Reshaping a nanobody against acyl carrier protein

The target is a bacterial acyl carrier protein, a small acidic protein of the family that carries growing fatty acid chains between enzymes. The nanobody's site on it is mostly helical, with aliphatic side chains lying among aspartates and glutamates.

Target sequence: MENQEVFDKVVEILKPFAKNEEALGSISLDTSLQKDLEVNSARLVDIVLEIEDNFDIEVSDDDADQVSTVGDAVKLIVAATA

Starting nanobody: QVQLVESGGGLVQAGGSLRLSCAASGYVSIIQAMGWFRQAPGKEREGVAAMVVNRPIRLYADSVKGRFTISRDKGKNTVYLQMDSLKPEDTATYYCAAKDYRSSREPWPHWGQGTQVTVSS

Every structure here, and every gain, loss or lack of change, is estimated by computation rather than measured. Residues are numbered sequentially along each chain, not by an antibody scheme. Each step makes one or more replacements in the baseline, the best nanobody so far.

Step 1 is L59->Y in CDR2, where the leucine rests against target L44 and V45. The variant scores far below the baseline. The model finds no reliable placement for it, so there are no new contacts to read, but a tyrosine may be too large and polar for this aliphatic surface.

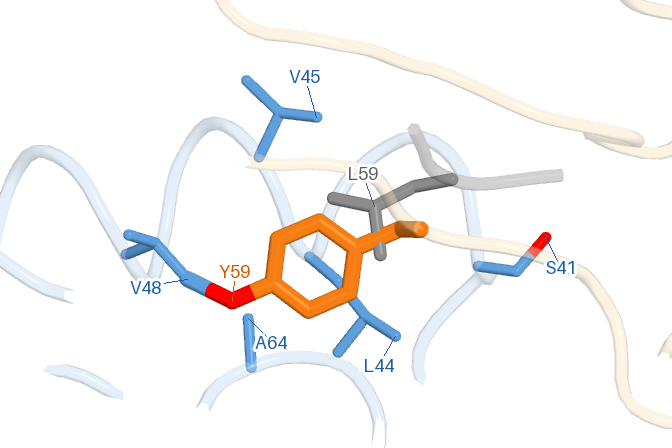
L59->Y near target L44, V45 and V48, with the old side chain in gray, the new one in orange and target residues in blue. Dashes in these pictures mark polar contacts in a single prediction; a bond that most other predictions lack is treated as absent in the text.

Step 2 makes Q32->L in CDR1, where the glutamine lies against target L49. Computed binding is about the same, and the baseline stays. The leucine also meets L49. Binder D62 and W108 pick up target Q34 and A42 respectively, while binder K99 loses L49. A more hydrophobic side chain here seems to offer little.

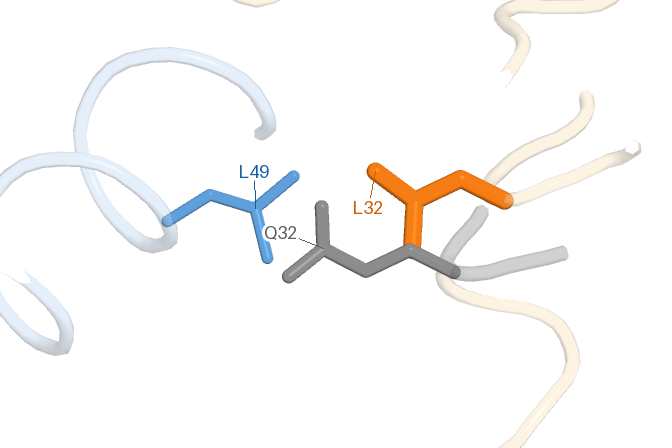
Q32->L beside target L49.

Step 3, R105->K, changes a CDR3 arginine that only grazes target E50. The variant scores level with the baseline and is not kept. The lysine forms a salt bridge with E50, and its backbone hydrogen-bonds to target R43. Contacts also appear with target Q34, V48 and D65, while binder K99 again loses L49. Extra contacts need not mean better predicted binding.

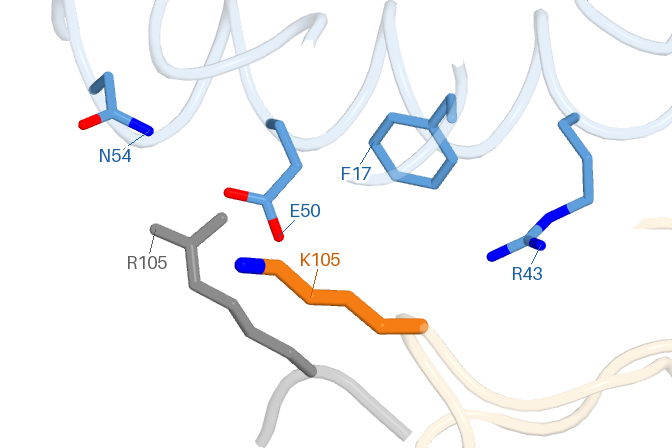
R105->K with target F17, R43, E50 and N54.

Step 4 is W108->N, at a CDR3 tryptophan that leans on target V45. It is predicted to impair binding severely. No trustworthy complex emerges; a small polar amide probably cannot supply the cover that the large ring gives to V45, or its support for the loop.

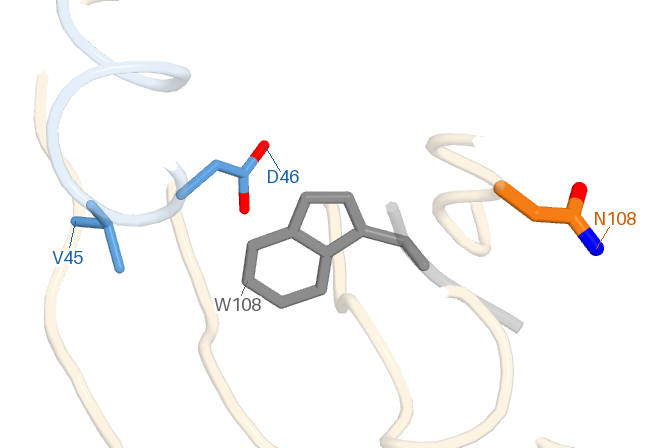
W108->N near target V45 and D46.

Step 5 combines Q32->D/R55->F/R105->K. Binder Q32 touches target L49, and R105 grazes target E50. R55, in CDR2, forms a salt bridge with target E52, lies against E58 and hydrogen-bonds to the backbone of V59. Computed binding goes down sharply, and the model cannot settle on an arrangement. Removing a positive charge and adding a negative one plausibly suits this acidic site poorly, though the replacements cannot be separated here.

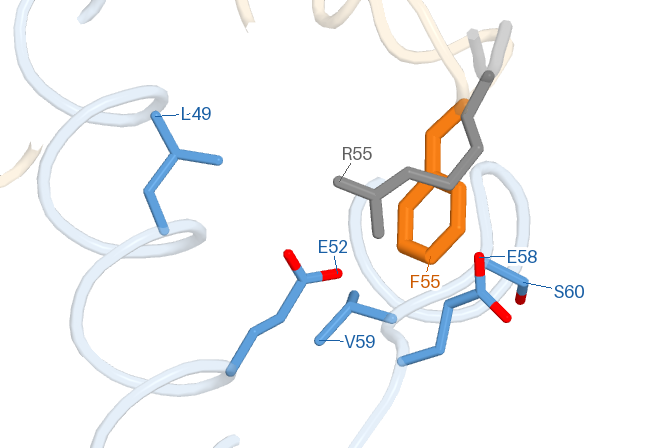
R55->F near target E52, E58 and V59, with the variant superimposed on the earlier design's pose.

Step 6 makes R55->M alone, at the same arginine that engages target E52, E58 and V59. By the model, the variant is far less likely to bind, and its position on the target is uncertain. Methionine is long and flexible but has neither a charge nor a side-chain hydrogen-bond donor, which suggests that the polar end of arginine is what counts.

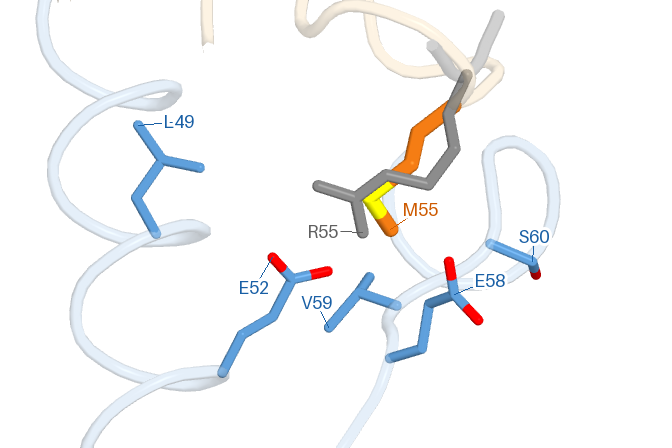
R55->M near target E52, E58 and V59, with the variant overlaid on the earlier design's pose.

Step 7 is A33->L/I57->Y/R105->K. A33 in CDR1 brushes target V45 and L49, I57 in CDR2 sits against target S60 and D61, and R105 is just within reach of target E50. The variant scores far below the baseline and yields no dependable complex. Since R105->K was neutral alone, crowding by one or both enlarged side chains is a reasonable guess.

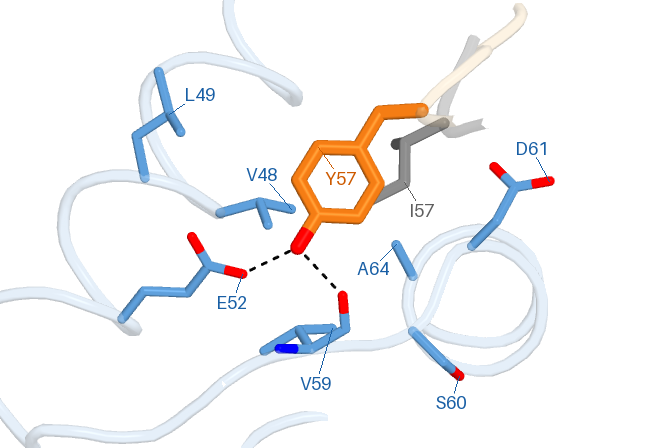
I57->Y among target residues including V59, S60 and D61.

Step 8 makes P56->G in CDR2, where the proline has only a glancing contact with target D61. It is predicted to improve binding and becomes the baseline. The glycine touches D61 just as lightly, but binder I57 now meets target V59, binder L59 reaches target V48, and binder D62 reaches target Q34. Removing the proline's constraint probably lets the surrounding backbone settle onto the site.

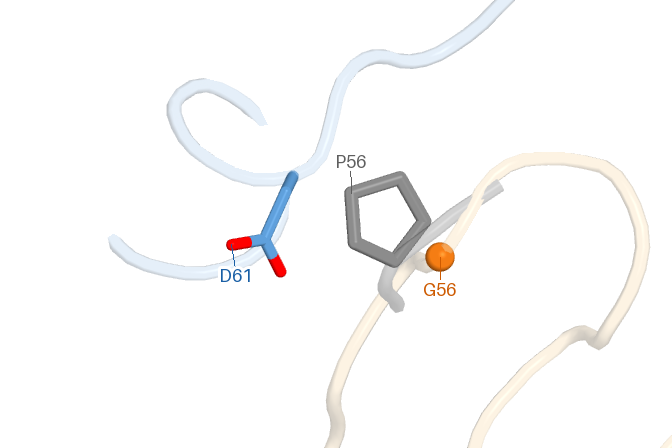
P56->G beside target D61.

Step 9 combines Q32->F/R58->T/S104->R. Binder Q32 touches target L49, the backbone of R58 in CDR2 hydrogen-bonds to target D61, and S104 in CDR3 has no lasting contact. Computed binding goes down. F32 still meets L49, T58 keeps the backbone bond and adds a hydrogen bond to D61, and R104 touches L49 and joins R105 in pairing with target D53. Binder K65 loses its bond to the backbone of target D65. These mixed changes do not clearly explain the decline.

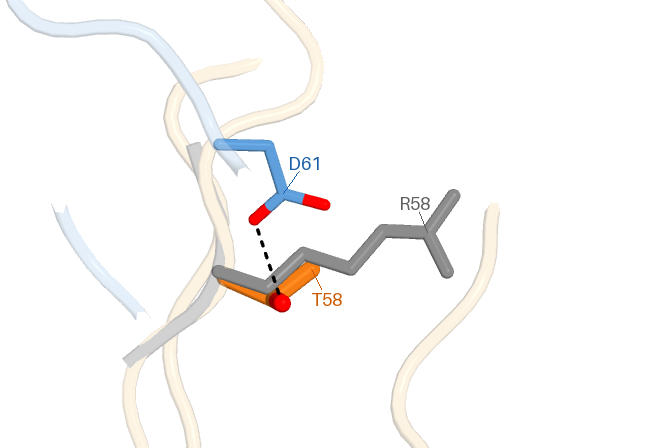
R58->T beside target D61.

Step 10 is V52->I, at a CDR2 valine that scarcely reaches target V45. The variant scores above the baseline and is carried forward. The isoleucine nestles against target V45, V48 and L49, and binder K99 also gains contact with V45. One extra carbon appears to fill a gap over the hydrophobic face of the helix.

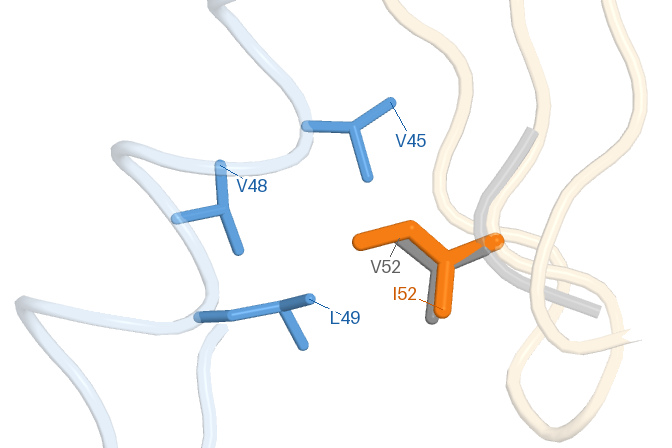
V52->I with target V45, V48 and L49.

Step 11 makes Q32->A, at a glutamine that by now only skims target L49. It is predicted to diminish binding and is dropped. The alanine has no persistent contact with the target. So faint a lost contact is a weak explanation, and the longer side chain may also help shape CDR1.

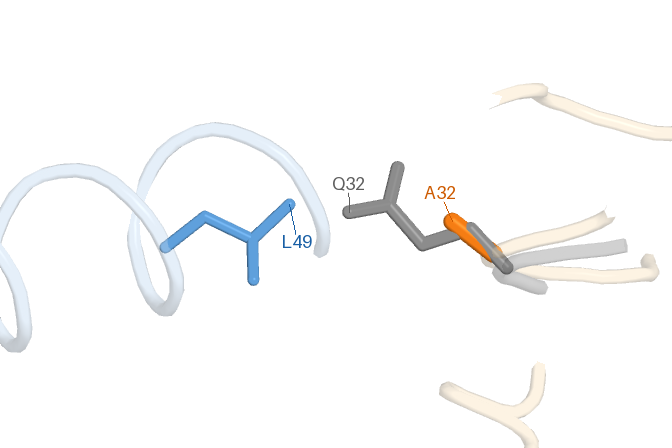
Q32->A near target L49.

Step 12 is R58->E/L59->I/S104->T. Binder R58 now holds target D61 through a salt bridge as well as its backbone bond, L59 covers target L44, V45 and V48, and S104 brushes target D46. Computed binding falls steeply. E58 keeps only the backbone bond, I59 misses V48, and T104 has no regular partner. Binder K99 also loses V45, and W108 loses a hydrogen bond to the backbone of target A42. Repulsion from D61 and poorer hydrophobic coverage could both contribute.

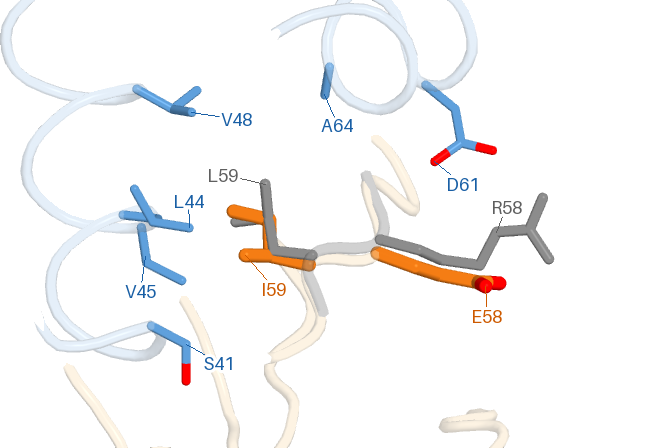
L59->I and R58->E with target residues including L44, V45, V48 and D61.

Step 13 combines Q32->E/A33->N/R55->K. Binder Q32 and A33 lightly touch target L49 and V45 respectively, while R55 bonds to target E52 and the backbone of V59. The set is predicted to boost binding, and all three replacements enter the baseline. E32 makes no consistent contact, N33 rests on V45, and K55 keeps the E52 salt bridge without the bond to V59. Binder K99 and W108 both cease to pack against V45, so that particular tryptophan contact seems dispensable here. No single replacement can be credited, but lysine's compatibility, set beside steps 5 and 6, supports a need for positive charge at position 55.

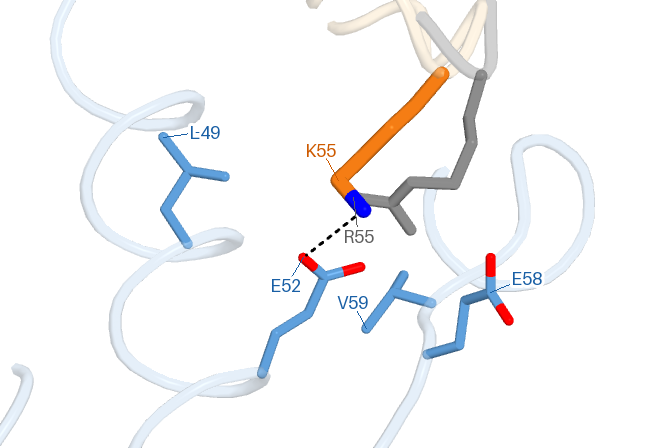
R55->K with target L49, E52, E58 and V59.

Step 14 makes R105->G, at an arginine with no stable target contact in this baseline. Predicted binding is essentially unchanged, and the arginine stays. The glycine just brushes target R43 and D46. As in step 3, the identity of this side chain seems to matter little.

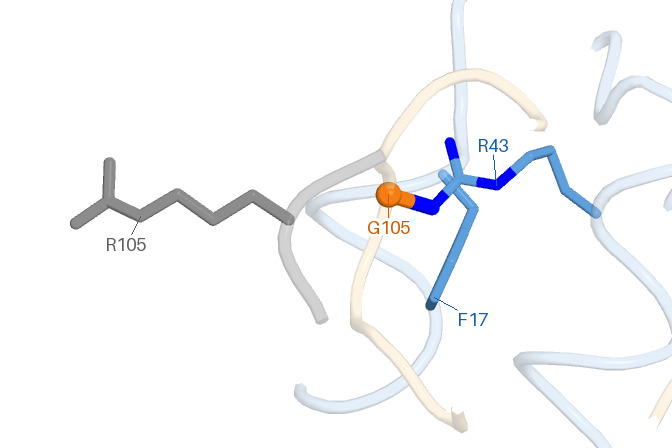
R105->G near target F17 and R43, with the old binder superimposed on the new pose.

Step 15 is R58->G, at the arginine that meets target D61 with both a salt bridge and a backbone hydrogen bond. The variant scores far below the baseline. The backbone bond survives, but the salt bridge goes, as does the one between binder K65 and target D65, and binder I57 shifts from target V59 to D61. Lost charge pairing is a likely cause, perhaps compounded by a looser backbone. This fits the declines of the combinations containing T58 and E58.

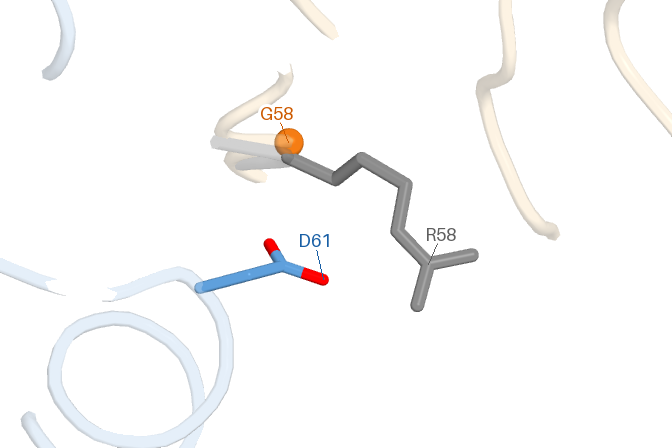
R58->G beside target D61.

Step 16 makes E106->G, at a CDR3 glutamate with no lasting contact with the target. Computed binding goes up, and the replacement is kept. The glycine itself only grazes target D46, but neighbouring R105 gains hydrogen bonds from its backbone to D46 and to the backbone of target L49. Removing a negative charge, freeing the loop, or both may let CDR3 approach this acidic surface.

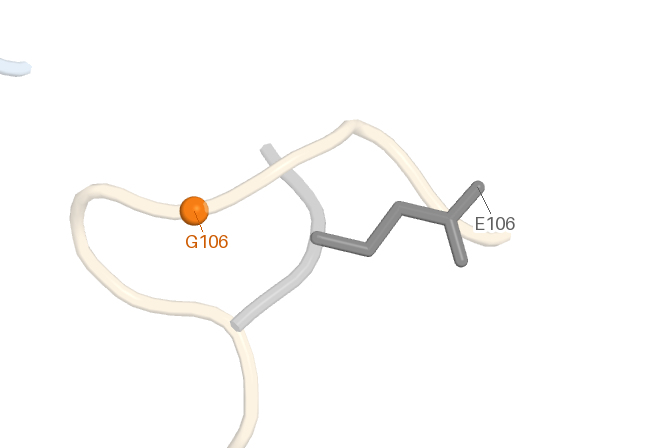
E106->G, with no target residue near enough to be drawn.

The best design carries Q32->E/A33->N/V52->I/R55->K/P56->G/E106->G. It scores far above the starting nanobody, and its interface is predicted with confidence.

Final nanobody: QVQLVESGGGLVQAGGSLRLSCAASGYVSIIENMGWFRQAPGKEREGVAAMIVNKGIRLYADSVKGRFTISRDKGKNTVYLQMDSLKPEDTATYYCAAKDYRSSRGPWPHWGQGTQVTVSS

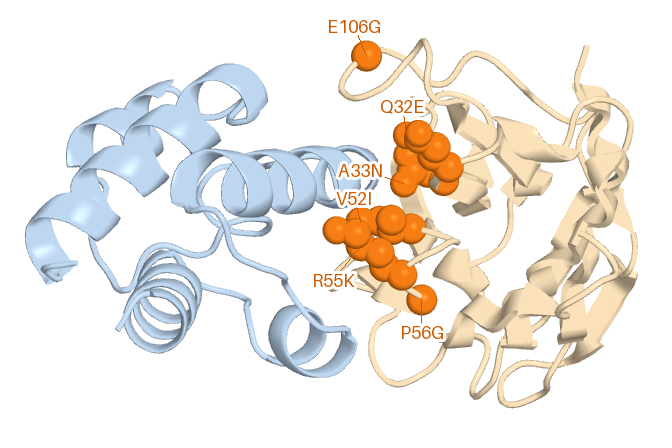
The whole final complex, with the target in pale blue, the binder in pale orange and the side chains that differ from the start as orange spheres.

The predictions favor a binder that covers target L44, V45 and V48 with closely fitting aliphatic side chains: isoleucine at binder position 52 and leucine at 59, with N33 also resting on V45. Around this patch they favor positive charges facing the target's acids, most clearly lysine or arginine at 55 for E52 and arginine at 58 for D61. Binder K65 and K99 pair with target D65 and D46, although neither is varied. Binder R105 ends up paired with target E50 and D53, but tolerates replacement in earlier baselines. At the edge, binder F37, G47, Y60 and D62 add framework contacts with target A42, S41, Q34 and K35.

Glycine is favored at binder positions 56 and 106, where it seems to help neighbours engage the target. The predictions argue against removing the positive charge at 55 or 58, putting tyrosine at 59, trimming 32 to alanine or exchanging W108 for asparagine, and they suggest caution with bulky side chains at 33 and 57 together.